# Recognition of an SgcJ/EcaC family oxidoreductase by a minibinder

A tryptophan in a surface loop was the landmark of this site on an SgcJ/EcaC family oxidoreductase from Streptomycetaceae. Around it lay a tyrosine, a partly hydrophobic stretch of helix and a rim of polar and charged residues.

Target sequence: MNTETADIKAIEQIVATVERTQRAKDAEGFLALFHPDALWTTGHGKVLIGFDAIAEFTRAVLPNASWDGEVTYEAIHLQFLRPDVAAVKVRQVYHSAEGDTEGAPLYVMTKQDDGTWLLHACQNTEVRAD

Starting minibinder, 78 residues: SKKKRGKMSEKQAKKQLKIFLELLKEEGVSEEEREEFVKLYEEFVKKNRGSYRLQTMIEMFFELFEKFLKKVKEKRKQ

Computed backbone of the complex, before any changes:
Amino acid sequence: MNTETADIKAIEQIVATVERTQRAKDAEGFLALFHPDALWTTGHGKVLIGFDAIAEFTRAVLPNASWDGEVTYEAIHLQFLRPDVAAVKVRQVYHSAEGDTEGAPLYVMTKQDDGTWLLHACQNTEVRAD
Amino acid sequence: SKKKRGKMSEKQAKKQLKIFLELLKEEGVSEEEREEFVKLYEEFVKKNRGSYRLQTMIEMFFELFEKFLKKVKEKRKQ
């Protein structure tokens, strides 16, 4: 197995872990995926700069959110911008009896010196019907 | 919005409000102030429920909640 194949698997596992921790409302498991200098913009445009801001927001919101955890995350396209920098387009679907809604976040991930990958930038985007 | 677009149900909105009211009570927010939050929350839901998906709506509710709690705590210092 070459390095690129191993990196693709690691990146896909990060997306799977995002799904699992979001469904479980597991703030610490989700936060463990983030680079210390990460950037996050929410679907409504709230800007969070650095791990401390992301953690404060996540710890307040995720455990106290009322959604039922019926969300799926799928990496639909992965692009290496550099050997140690990946851009990932994610299809995010919230499933409910009232119908599905969709997001199309962009995740930028970076490979650390020890070979692990972390979320470095997360830009949420809503898919609108019209 | 369209029929097929998922949006926050009244049940989900009430479930989230119940959580916020418990959090406000734990912070020592009075019943009168909690009633003010209910009005603010319900107006916000009515204005926005067709415009954003569930998780985005909940994130926006937390901004509303934090702003309200900050205002209440600042009044207490005076």

In the starting model, the binder's helix 3 ran across the target's W67, F57 and H44, its helix 1 lay beside the target's S66, and its lysine-rich N-terminal loop reached acidic residues at the edge. All structures here were computed, and every verdict on binding came from a prediction about the interface, not from a measurement. Each round introduced mutations into the incumbent, the best design up to that point, and was judged against it.

## The lysines at the rim

Round 1 combined K2H+K15T and left predicted binding essentially unchanged. The binder's K2 had formed a salt bridge with the target's D130, whereas histidine found no lasting partner. K15 had rested against the target's S66 and paired with D68, while threonine only grazed S66. Exposed salt bridges compete with water and often contribute little, which may explain the tolerance. The starting design remained the incumbent.

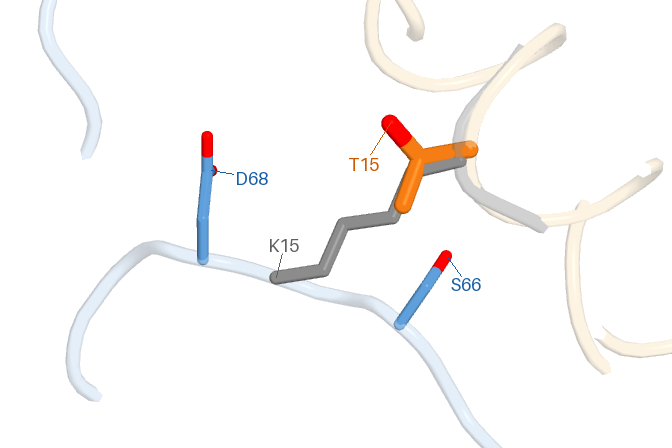
K15T beside the target's S66 and D68, with the old side chain in gray, the new one in orange and target residues in blue. These views use one predicted model apiece and draw its polar contacts as dashes; the discussion ignores those that don't recur across predictions.

## Contacts around the target's helix

In round 2, F62P was predicted to weaken binding severely. The phenylalanine, in binder helix 3, had lain against the target's A60, V61 and N64, and the variant could not be placed reliably on the target. Proline removes the aromatic surface and also disrupts helical hydrogen bonding, so either effect could have been responsible.

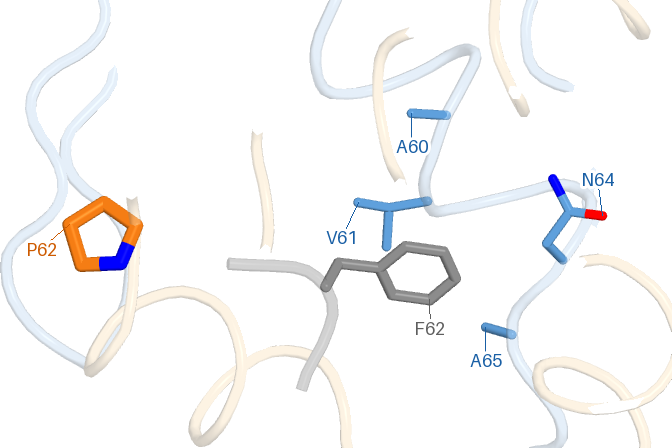
F62P, with the variant laid onto the earlier design's pose, near the target's A60, V61, N64 and A65.

F62N, in round 3, underperformed in silico. Its binding mode was also uncertain. A small polar amide is a poor substitute for a ring against alanine and valine, and the result suggested that the position mattered for more than its backbone. F62 stayed.

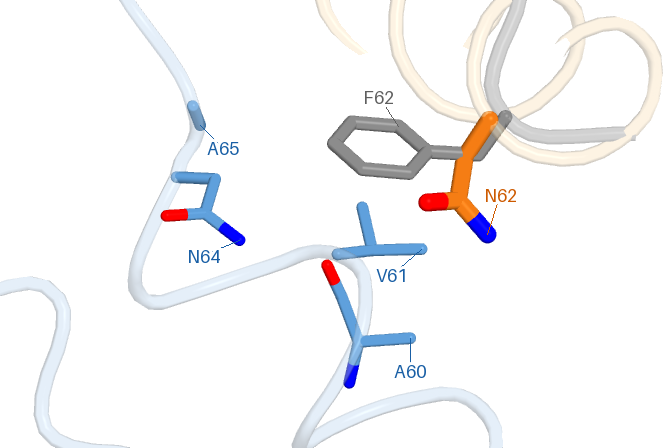
F62N with the target's A60, V61, N64 and A65.

Round 4 tested L23V, which was expected to reduce affinity. This leucine in binder helix 1 had only brushed the target's N64, yet the valine variant had no dependable placement. So slight a contact did not explain the loss, although a shorter, β-branched residue might have disturbed the binder's own helical packing.

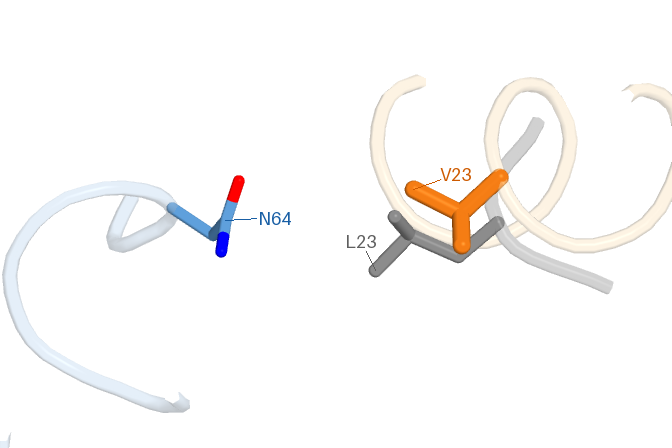
L23V near the target's N64.

E59D, the mutation of round 5, outperformed the incumbent in silico. Both glutamate and aspartate, on binder helix 3, lay against the target's F57, so the contacts offered no clear reason. The shorter side chain may have fitted the space more comfortably while keeping the same charge. E59D was carried forward.

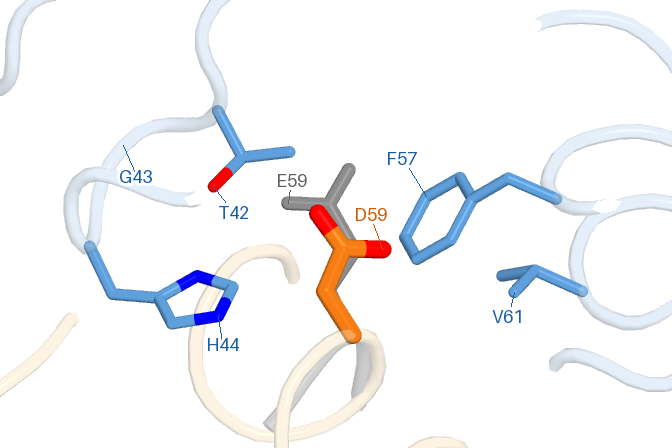
E59D among the target's T42, G43, H44, F57 and V61.

With F62V in round 6, the expected affinity fell sharply. No trustworthy arrangement of the complex emerged. Valine is hydrophobic, but it probably lacked the reach to cover the target's A60, V61 and N64 as the ring had done, and the mutation was discarded.

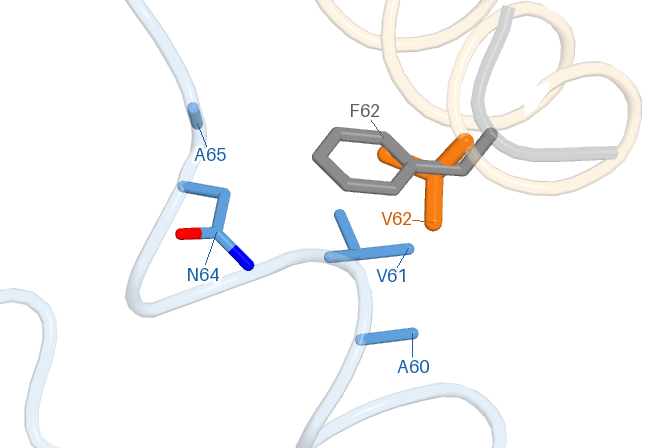
F62V facing the target's A60, V61, N64 and A65.

## The histidine and lysine edge and the adjoining patch

Round 7 introduced E63M, and the design underperformed badly in silico. The glutamate on binder helix 3 had lain against the target's H44 and K46, hydrogen-bonding to the histidine and forming a salt bridge with the lysine. Methionine could supply neither polar interaction, a plausible cost, but its actual contacts could not be read from the uncertain model.

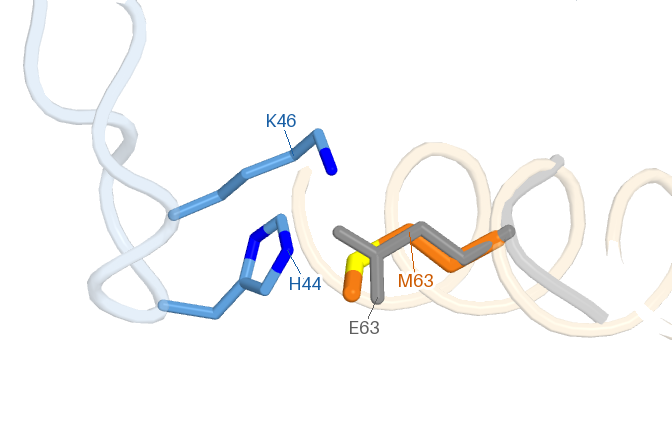
E63M beside the target's H44 and K46.

E63N followed in round 8 and was predicted to weaken binding. Asparagine made a hydrogen bond to the target's K46 but lost the salt bridge and the contact with H44. A neutral amide apparently replaced only part of what the carboxylate had provided, and E63 was retained.

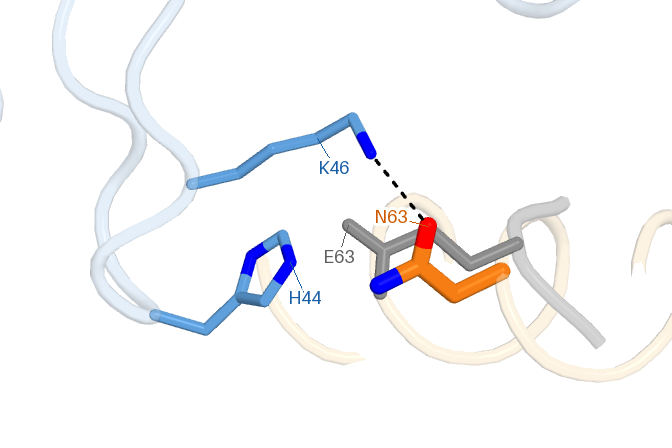
E63N with the target's H44 and K46.

In round 9, F62I was expected to reduce affinity greatly. Once more, the binder's position on the target was unresolved. Isoleucine is larger than valine and strongly hydrophobic, so greasiness alone evidently did not suffice. The target's A60 and V61 seemed to suit a broad, flat ring, though the poor helix-forming tendencies of all the replacements may also have mattered.

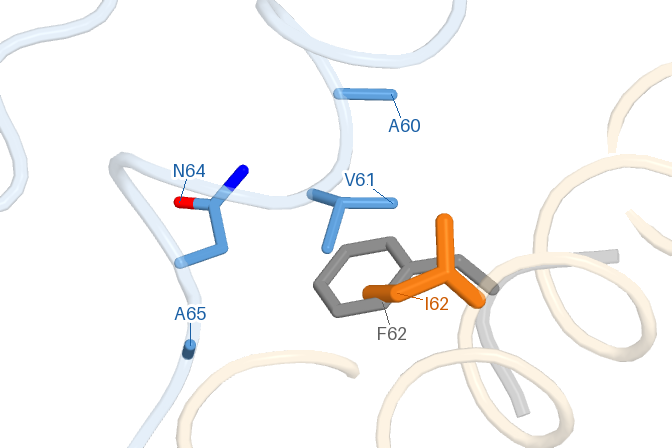
F62I near the target's A60, V61, N64 and A65.

E63F, in round 10, performed about as well as the incumbent in silico. The ring gave up the hydrogen bond and salt bridge, but lay against the target's H44 and K46 and also reached F57. Aromatic packing may have compensated for the lost polar interactions in a way that methionine and asparagine could not. Charge was thus not indispensable here, but the incumbent kept its glutamate.

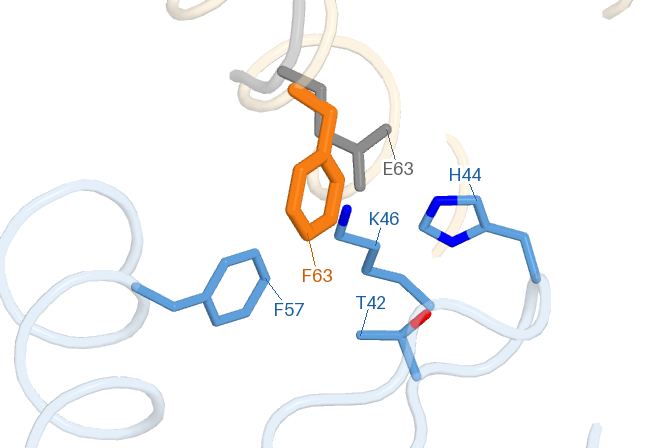
E63F among the target's T42, H44, K46 and F57.

## The aromatic pair and its surroundings

Round 11 brought L54F, with no appreciable change in expected affinity. Like the leucine, the phenylalanine on binder helix 3 rested on the target's W67 and Y94. A backbone hydrogen bond to the target's T101 appeared, as did one between the backbones of binder G6 and target D100. These additions brought no net benefit, perhaps because leucine already covered the aromatic pair adequately, and L54 stayed.

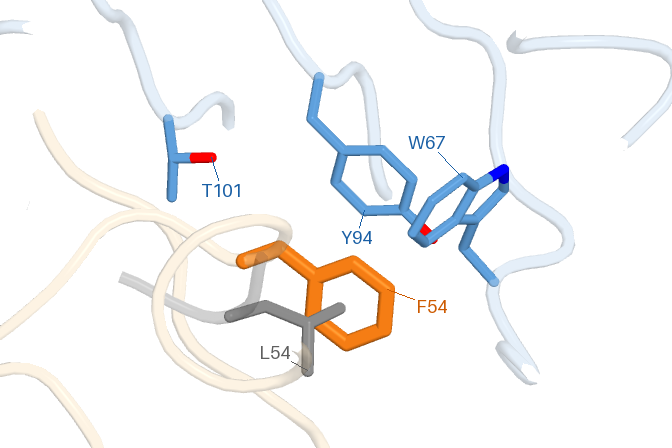
L54F with the target's W67, Y94 and T101.

K4G, in round 12, was likewise neutral for predicted binding. Neither lysine nor glycine at this position in the binder's N-terminal loop held a persistent contact with the target. There was apparently little to lose in that arrangement, and the mutation was not adopted.

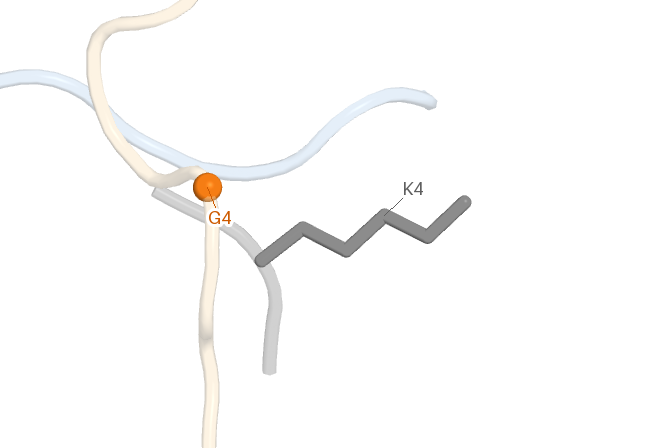
K4G, with the old binder laid onto the new pose and no target residue close enough to be drawn.

## The region around the target's E126

In round 13, T56P was predicted to weaken binding drastically. The threonine, early in binder helix 3, had nestled against the target's G43 and H44 and hydrogen-bonded to E126. The variant yielded no credible docked structure. Proline has neither a hydroxyl nor a backbone NH to donate, and it may also have distorted the helix that carried much of the interface.

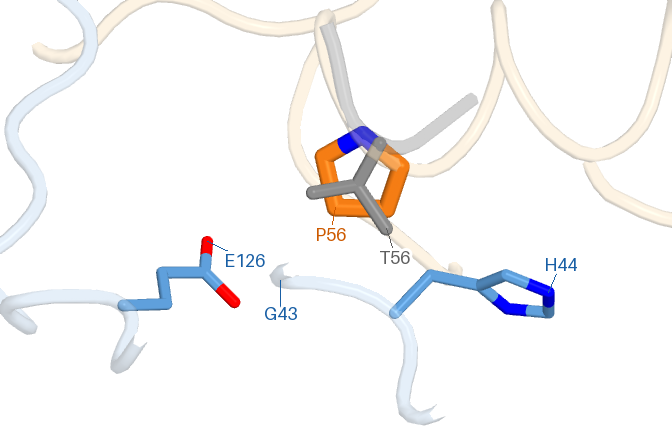
T56P beside the target's G43, H44 and E126.

The charge reversal R53E, in round 14, underperformed in silico. From the loop preceding binder helix 3, the arginine had hydrogen-bonded to the target's Q92, lain along T101 and E126, and bonded to E126 through its backbone. The variant's placement was doubtful, but an acid would be expected to sit poorly near the target's E126 and E102.

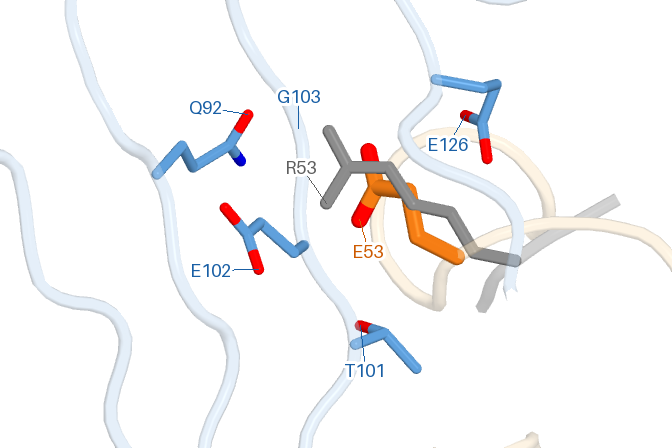
R53E among the target's Q92, T101, E102, G103 and E126.

R53P was also expected to reduce affinity, in round 15. This complex too was poorly defined. Proline introduces no negative charge, so repulsion could not account for both results. The shared loss of arginine's long, hydrogen-bond-donating side chain was the simpler explanation, and R53 remained.

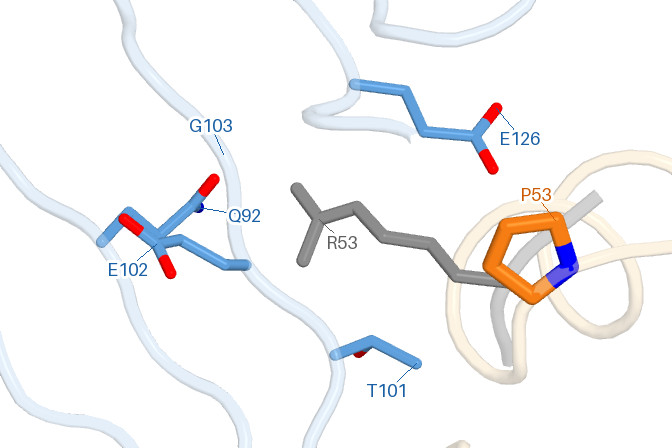
R53P with the target's Q92, T101, E102, G103 and E126.

## Along binder helix 3

Round 16 paired Q55L+E63D, and the design outperformed the incumbent in silico by a wide margin. The binder's Q55 had lain against the target's W67 and Y94 and hydrogen-bonded to Q92. Leucine gave up that bond but kept the packing, offering a nonpolar surface that should suit the rings. D63 preserved the hydrogen bond to the target's H44 and the salt bridge with K46, although it no longer leaned on the histidine. Neither mutation was tested alone, so the gain belonged to the pair, and both were carried forward.

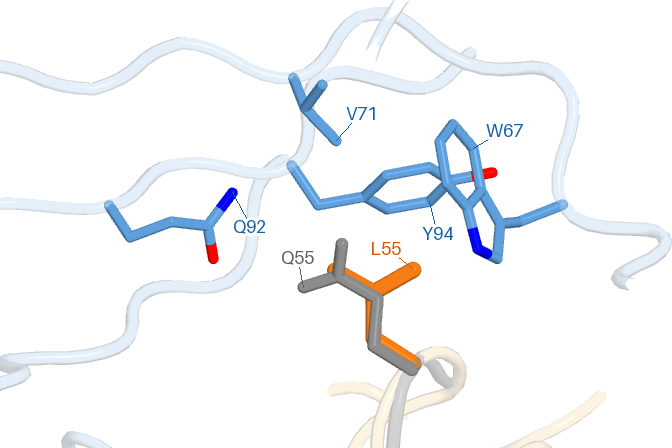
Q55L among the target's W67, V71, Q92 and Y94.

## The acidic loop and its neighbors

Q12E, in round 17, was predicted to strengthen binding. The glutamine in binder helix 1 had made only glancing contact with the target's S66 and E98. Glutamate settled against E98, a meeting of like charges that would not in itself explain a gain. Elsewhere, binder K3 formed a backbone-to-backbone hydrogen bond with target D100, and binder R5 came to rest on E98 and G99. The benefit may therefore have been indirect, arising from a better-seated N-terminal loop. Q12E joined the incumbent.

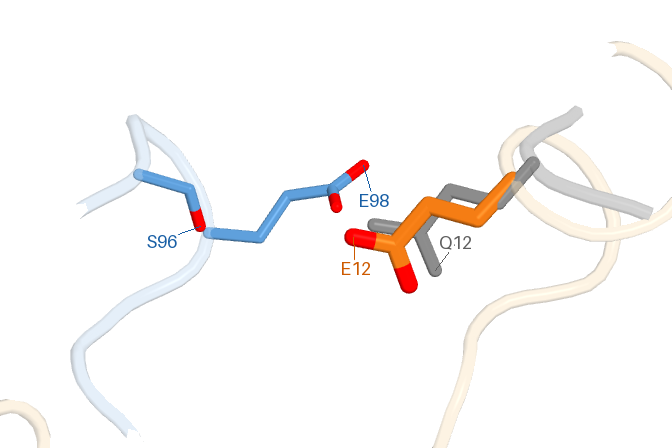
Q12E near the target's S96 and E98.

In round 18, K15Y underperformed in silico. Tyrosine kept the lysine's contact with the target's S66 but lost the salt bridge to D68. The newly gained contacts of binder K3 and R5 with the target's E98 to D100 also vanished. Since threonine had been tolerated here alongside K2H in the starting design, the salt bridge alone was an unconvincing explanation. The bulky ring or the displaced loop may have mattered more, and K15 stayed.

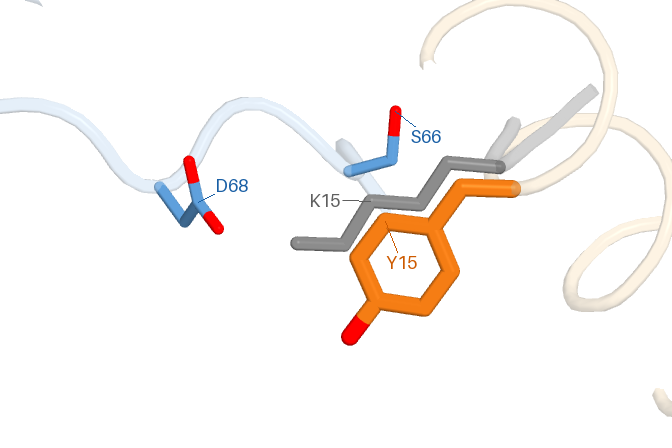
K15Y beside the target's S66 and D68.

K2N+R53S, in round 19, was expected to reduce affinity substantially. The binder's K2 had only skimmed the target's G99 and D100, and asparagine made no stable contact. S53 touched the target's T101 and hydrogen-bonded to E126 but lost the bond to Q92. Binder K15 gained a hydrogen bond to the backbone of target S66, while K3 and R5 again lost their hold on the acidic loop. The earlier substitutions at position 53 made the missing arginine a likely contributor, but the two mutations were not separated. Neither was kept.

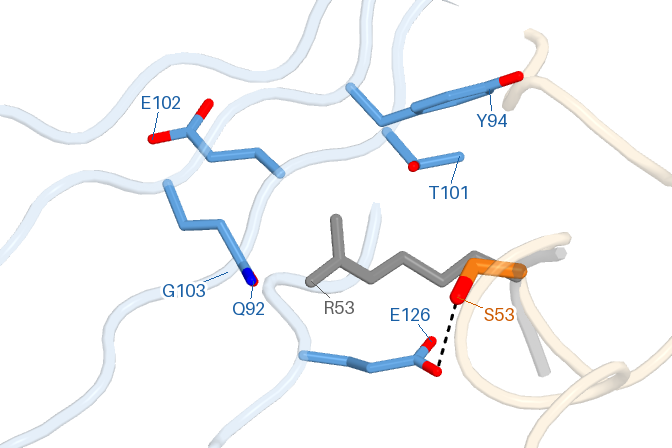
R53S among the target's Q92, Y94, T101, E102, G103 and E126.

## What the target asked of a binder

The best design overall carried Q12E+Q55L+E59D+E63D. It far outperformed the starting design in silico, and its interface was predicted with confidence.

Final sequence: SKKKRGKMSEKEAKKQLKIFLELLKEEGVSEEEREEFVKLYEEFVKKNRGSYRLLTMIDMFFDLFEKFLKKVKEKRKQ

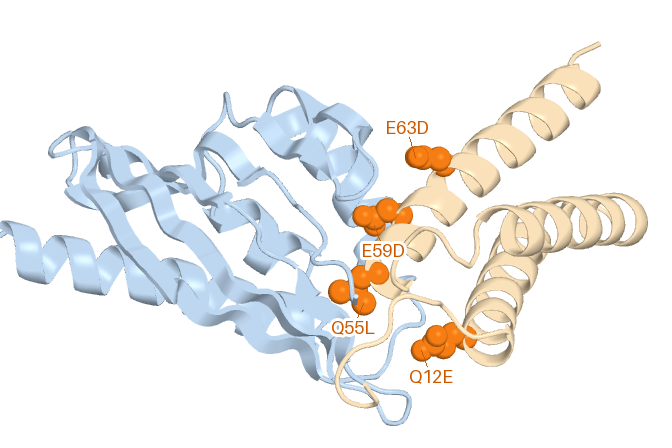
The whole final complex, with the target in pale blue, the binder in pale orange and the side chains that differ from the start as orange spheres.

The predictions favored a hydrophobic face on binder helix 3. L54, L55 and I58 covered the target's W67, with the leucines also reaching Y94, and position 54 accepted phenylalanine equally well. Binder F62, against the target's A60 and V61, was preferred to every smaller replacement tried, whether polar or hydrophobic.

Around that face, the models favored specific polar partners: arginine at binder position 53 for the target's Q92 and E126, threonine at 56 beside G43 and E126, and aspartate over glutamate at 59 beside F57. Binder position 63 was suited by an acid facing the target's H44 and K46, with aspartate in the best design and phenylalanine a workable alternative to glutamate.

At the margin, the predictions favored leucine over valine at binder position 23, lysine over tyrosine at 15, and glutamate at 12, together with an N-terminal loop seated along the target's E98 to D100. They argued against proline at binder positions 53, 56 and 62, an acid at 53, β-branched residues at 62, and methionine or asparagine at 63.